Client: The target is a response regulator from Haematobacter: MSSAISGKMLSGKNILIVEDEAILALDLTFAMEDMGASVIGPCHRLRRALEMLGKGQIDGAILDVDLAGEAVFPLADDLVLRHIPIVFHTGRHNSGELTRRYKGSAVCAKPTQPESVALTLAALIDNEVEIPPGFSGH

The starting minibinder is: QKKKRRRGALTEEEQERILPLLKKYLEARSNGNFEDAQELAERLAKQFPEEELYDVVPKLAAKRAIARAAR

Here is the predicted structure of the unmutated complex.
Amino acid sequence: MSSAISGKMLSGKNILIVEDEAILALDLTFAMEDMGASVIGPCHRLRRALEMLGKGQIDGAILDVDLAGEAVFPLADDLVLRHIPIVFHTGRHNSGELTRRYKGSAVCAKPTQPESVALTLAALIDNEVEIPPGFSGH
Amino acid sequence: QKKKRRRGALTEEEQERILPLLKKYLEARSNGNFEDAQELAERLAKQFPEEELYDVVPKLAAKRAIARAAR
Repeated sequence: MSSAISGKMLSGKNILIVEDEAILALDLTFAMEDMGASVIGPCHRLRRALEMLGKGQIDGAILDVDLAGEAVFPLADDLVLRHIPIVFHTGRHNSGELTRRYKGSAVCAKPTQPESVALTLAALIDNEVEIPPGFSGH
Repeated sequence: QKKKRRRGALTEEEQERILPLLKKYLEARSNGNFEDAQELAERLAKQFPEEELYDVVPKLAAKRAIARAAR
């Protein structure tokens, strides 16, 4: 069904991965690299991920919603303020809540193939619509 | 200053305890057997503490990225 989408869709992009399951994080890393990305992290703790925000350009992020009992919302909020597209990788039934709170994000339910997560993020980055953040909507 | 030799080398313990199963995981993924790859990833997560696995992940990712760039 899918056309042979180039493995270059993320070429030159820096992708933050925040995931507490180490091997899944590796799998996501390889999927991003197979599409041309460089990976920041992967990080398994919220504190480390927040530190990574200050170290360089991030073009997109994959966030595990259930990061070892830590809420990812402070990180997600910061990424949105920086206009960084987010794919949430969640094992919970919260996709509607996440996309309402984080407009322009996508949700991949666990288990989702790492290549599908990568393609979802690539689509967000490549088809990014210039919609103003909701900063003044309050 | 970063010209010194690499830091991504796997320890001997990591190579003996983790790498055999991880190699099977990477082979399954490379062959497009994503269901098998998922099962192997779950086995790795059950057999090894996440801290040990997280010591391996960035080392292996860095080695792979270097190898791919050298092609």

Consultant: All structures and binding changes discussed here are computational predictions, unconfirmed by measurement.

Client: What does L26I+L44M do, in the binder's first and second helices?

Consultant: It ranks worse. In the parent, binder L26 rests against target F30, and binder L44 against target I23. The mutant has no reliable docked arrangement, so neither swap can be singled out.

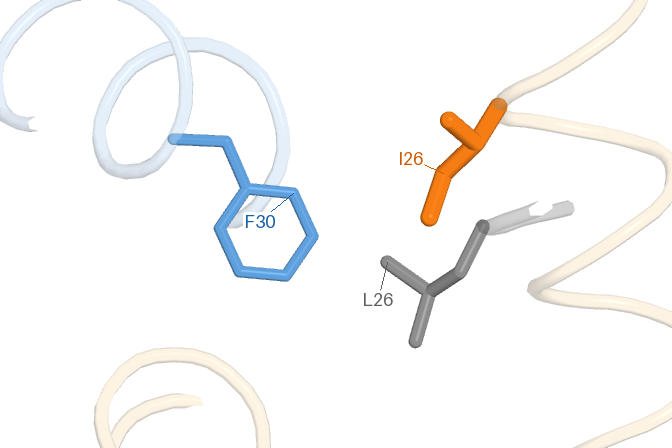
L26I beside target F30, with the old side chain gray, the new one orange and target residues blue. These views use one predicted model apiece and draw its polar contacts as dashes; only those that persist from model to model count as bonds in the text.

Client: And L22F+R68W?

Consultant: The predicted effect is negative. Binder L22 touches target L26, while R68, in the third helix, forms a salt bridge with target D34 and a hydrogen bond to the E33 backbone. Tryptophan cannot supply that charge, but the mutant's placement is uncertain and either swap could be responsible.

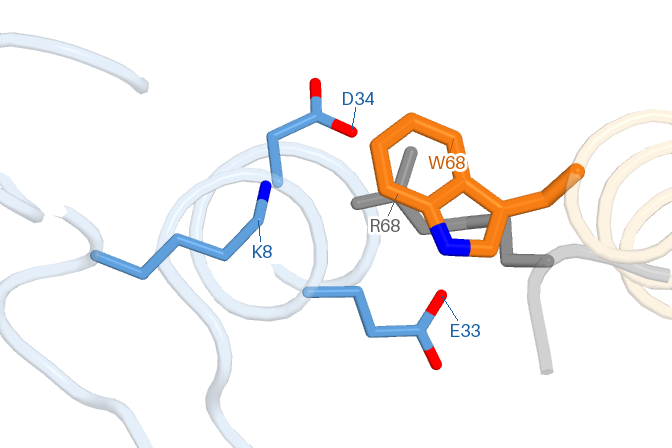
R68W with target K8, E33 and D34.

Client: What about E50Q, in the third helix?

Consultant: It is predicted to be neutral, so the parent stays. Glutamine keeps the hydrogen bond to the backbone of target A22 and adds contact with E21, while binder V57 slips off target P42. Position 50 apparently needs no negative charge.

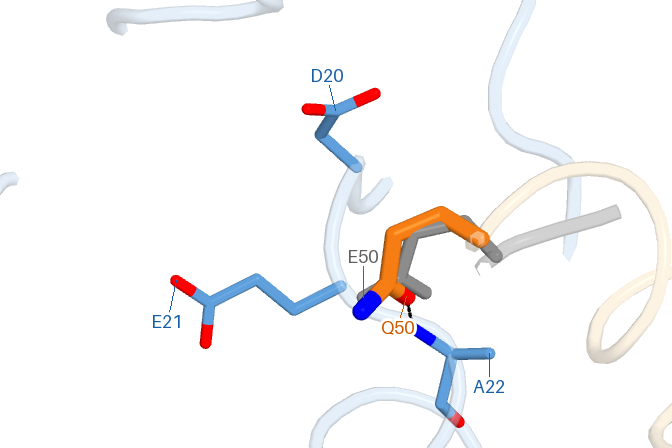
E50Q with target D20, E21 and A22.

Client: How does L53N fare, one turn along?

Consultant: It is a far poorer predicted binder, with no dependable placement. The leucine lies against target A22, and polar asparagine is probably ill suited to that nonpolar contact.

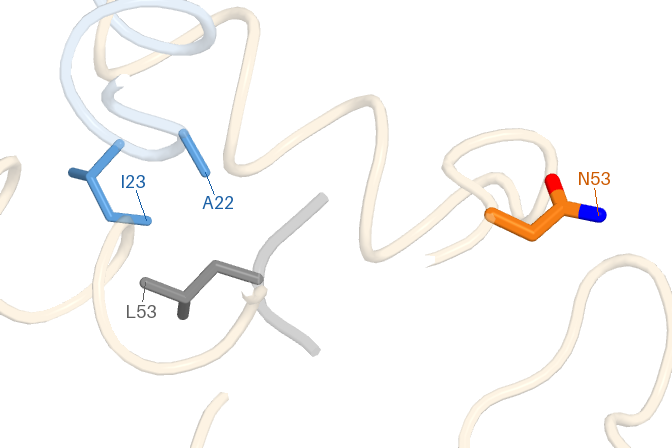
L53N laid onto the parent's pose, with target A22 and I23.

Client: What happens with R29Q+E50D?

Consultant: This mutant ranks far worse, and its docking is uncertain. Glutamine gives up the charge that pairs first-helix R29 with target D27, and the shorter aspartate may not reach the target's A22 backbone. Either loss could matter.

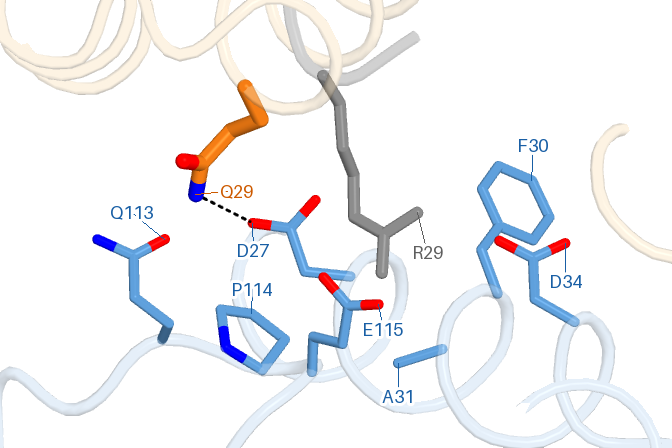
R29Q with nearby target residues, including D27, F30 and E115.

Client: And R64E, in the third helix?

Consultant: It is predicted to be deleterious. The arginine lies against target F30 and forms salt bridges with E33 and D34. No trustworthy pose emerges for the glutamate, which those acids would probably repel.

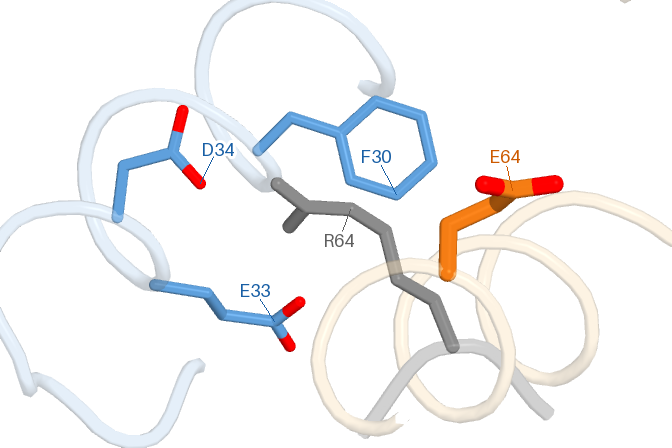
R64E with target F30, E33 and D34.

Client: What does A61I do, on the same helix?

Consultant: It is a far better predicted binder and becomes the parent. Alanine only grazes target T29, F30 and E33, whereas isoleucine settles against target L26, T29 and P42, probably filling an underused hydrophobic space. Binder R29 also gains a salt bridge to target E115, and L53 eases away from target A22.

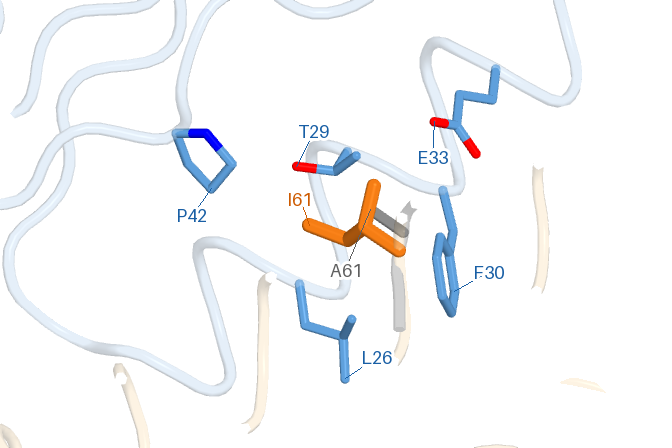
A61I with target L26, T29, F30, E33 and P42.

Client: How about Y25R+R29K, in the first helix?

Consultant: The pair is predicted to be harmless, without any gain, and is not kept. Like tyrosine, arginine at 25 touches target I23, but it replaces the hydrogen bond to D27 with a salt bridge. Lysine at 29 still pairs with target D27 while losing P114 and E115. The gains and losses may cancel.

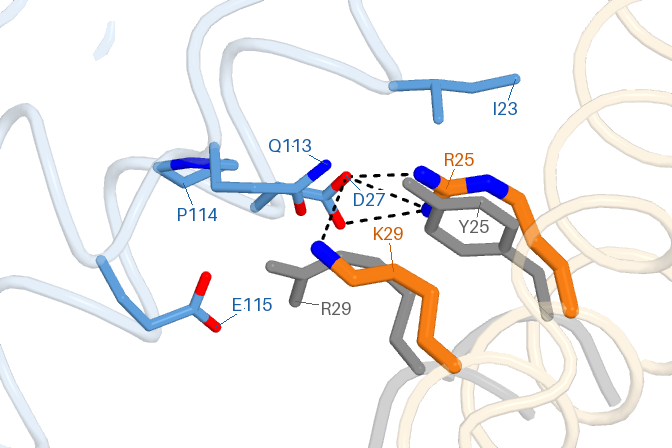
Y25R+R29K with target I23, D27, Q113, P114 and E115.

Client: And E50Q+L53V?

Consultant: It ranks about level with the parent, which stays. Glutamine again keeps the bond to target A22 and touches E21. Valine meets target A22, which this parent's leucine only brushes, and binder Y54 gains a hydrogen bond to the target's C43 backbone. A smaller side chain seems acceptable at 53 if it remains nonpolar.

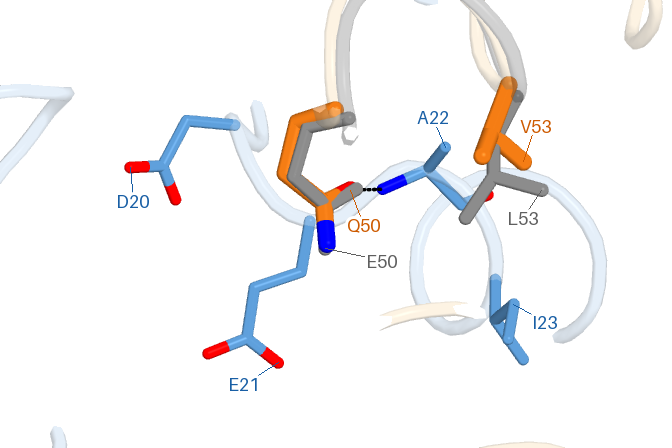
E50Q+L53V with target D20, E21, A22 and I23.

Client: What does R68P do?

Consultant: It is predicted to be harmful. In this parent, the arginine engages target E33 through packing, a salt bridge and a backbone hydrogen bond. Proline makes no lasting target contact and may distort the helix. A new bond from binder R64 to the target's F30 backbone apparently does not compensate.

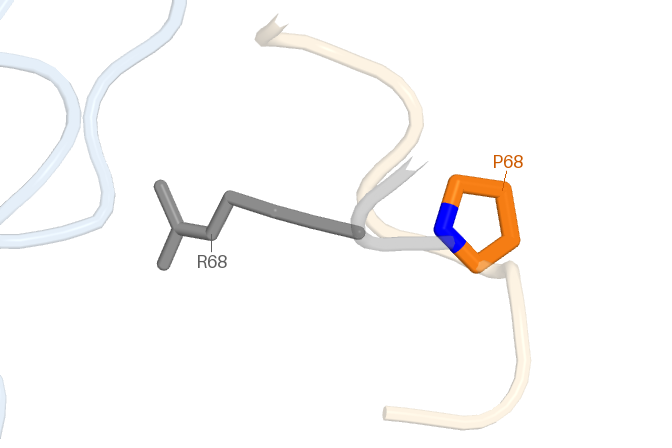
R68P, with the parent laid onto the new pose and no target residue near enough to draw.

Client: What about R64Y?

Consultant: The predicted effect is strongly negative. Tyrosine holds none of arginine's contacts with target F30, E33 and D34. The loss spreads along the helix: binder V57, L60 and I61 come away from target A22, L26 and T29, respectively.

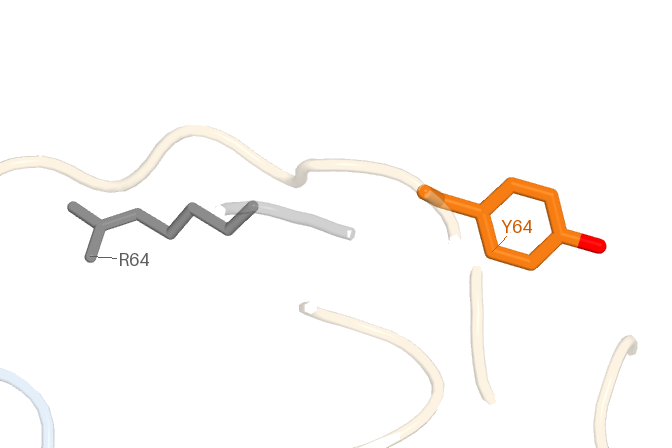
R64Y, with the parent laid onto the new pose and no target residue within drawing range.

Client: And R64A?

Consultant: It ranks far worse. Alanine still touches target F30, but the salt bridges to E33 and D34 are gone. Taken with the glutamate and tyrosine mutants, this suggests that position 64 needs a long, positively charged side chain.

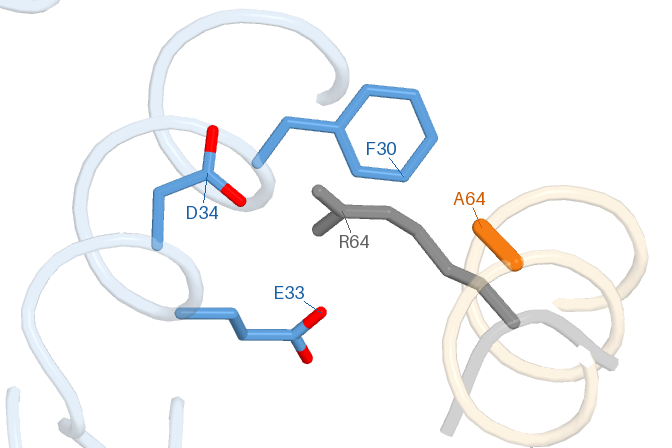
R64A with target F30, E33 and D34.

Client: How does V57Y do, also in the third helix?

Consultant: It is a poorer predicted binder. Tyrosine keeps valine's contacts with target A22 and L26 and adds a hydrogen bond to the A22 backbone. Binder L53 and L60 gain packing too, but I61 loses target L26. The ring may crowd the isoleucine out, though the contacts alone do not clearly explain the drop.

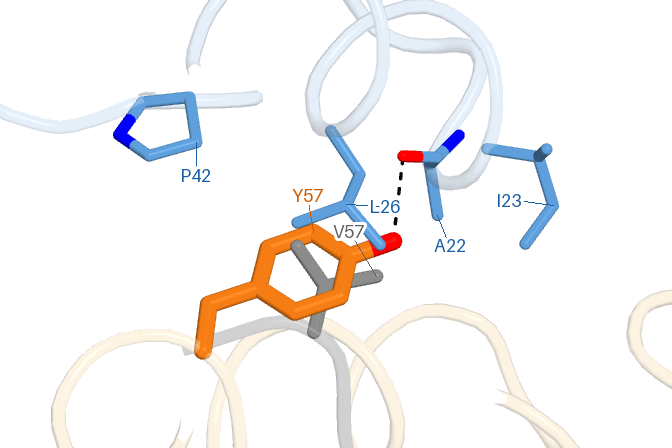
V57Y with target A22, I23, L26 and P42.

Client: What is the outcome for E50W?

Consultant: It is predicted to be strongly deleterious, and the binder finds no convincing position. Glutamate and glutamine both hydrogen-bond to the target's A22 backbone, and a bulky, rigid indole probably cannot fit there in the same way.

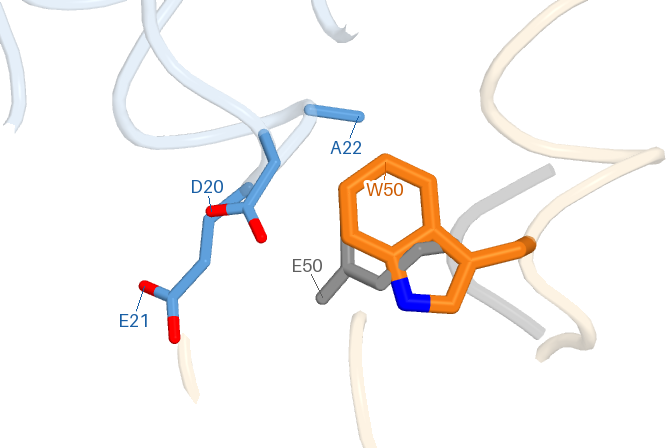
E50W with target D20, E21 and A22.

Client: And Y25W+L44A?

Consultant: It is predicted to be beneficial and becomes the parent. Tryptophan gives up tyrosine's hydrogen bond but spreads across target I23, L26, D27 and F30, while alanine at 44 largely lets go of I23. Binder R29 shifts onto target F30, leaving P114 and E115. Broader hydrophobic coverage is a plausible cause, although neither swap appears alone.

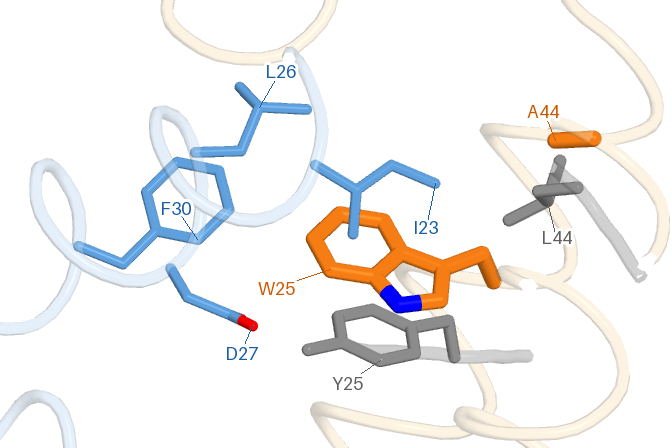
Y25W+L44A with target I23, L26, D27 and F30.

Client: What does W25H+L26D do?

Consultant: It ranks far worse. Histidine touches target I23 and hydrogen-bonds to D27, but does not cover target L26 or F30. The aspartate scarcely reaches target F30, and binder R29 leaves that ring for target P114 and E115. Binder F34 picks up target Q113, yet uncovering F30 probably outweighs such gains.

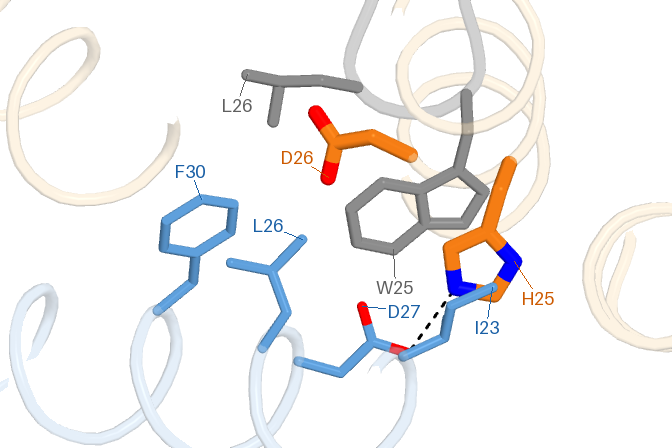
W25H+L26D with target I23, L26, D27 and F30.

Client: And L26D alone?

Consultant: The predicted effect is negative. Leucine's packing against target F30 shrinks to a glancing touch, and binder E51 loses its salt bridge to target R45. A short acid seems a poor partner for that ring. The drop is smaller than with W25H included, which suggests that the tryptophan contributes too.

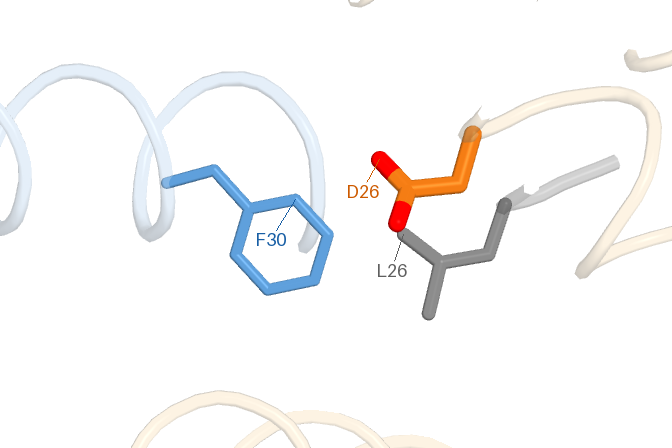
L26D beside target F30.

Client: Which design is best overall?

Consultant: The one carrying Y25W+L44A+A61I, a far better predicted binder than the start, with a confidently modelled interface: QKKKRRRGALTEEEQERILPLLKKWLEARSNGNFEDAQELAERAAKQFPEEELYDVVPKLIAKRAIARAAR

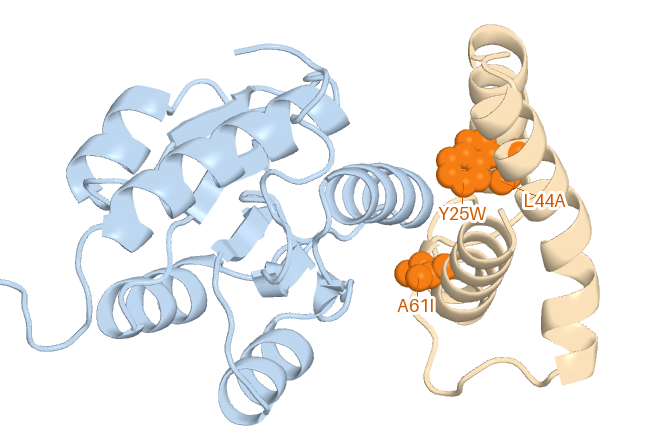
The final complex, with the target pale blue, the binder pale orange and side chains that differ from the start as orange spheres.

Client: So what does this target want from a binder?

Consultant: The predictions favor nonpolar coverage of the target's helical face, from A22 and I23 to L26, T29 and F30, along with nearby P42. On the binder, that means a broad aromatic at 25, leucine at 26, compact valine at 57 and isoleucine at 61, with a nonpolar residue at 53. Binder Y54 lies against the target's loops around E19 and P42 to H44, and L60 against target L26, though neither is varied.

Around that patch, they favor positive side chains facing the target's acids: binder R64 above all, and R68, toward E33 and D34, and arginine or possibly lysine at 29 toward D27. Binder position 50 suits glutamate or glutamine, which can bond to the target's A22 backbone.

They disfavor large rings at binder positions 50 and 57, asparagine at 53, aspartate at 26, proline at 68 and loss of the positive charge at 64.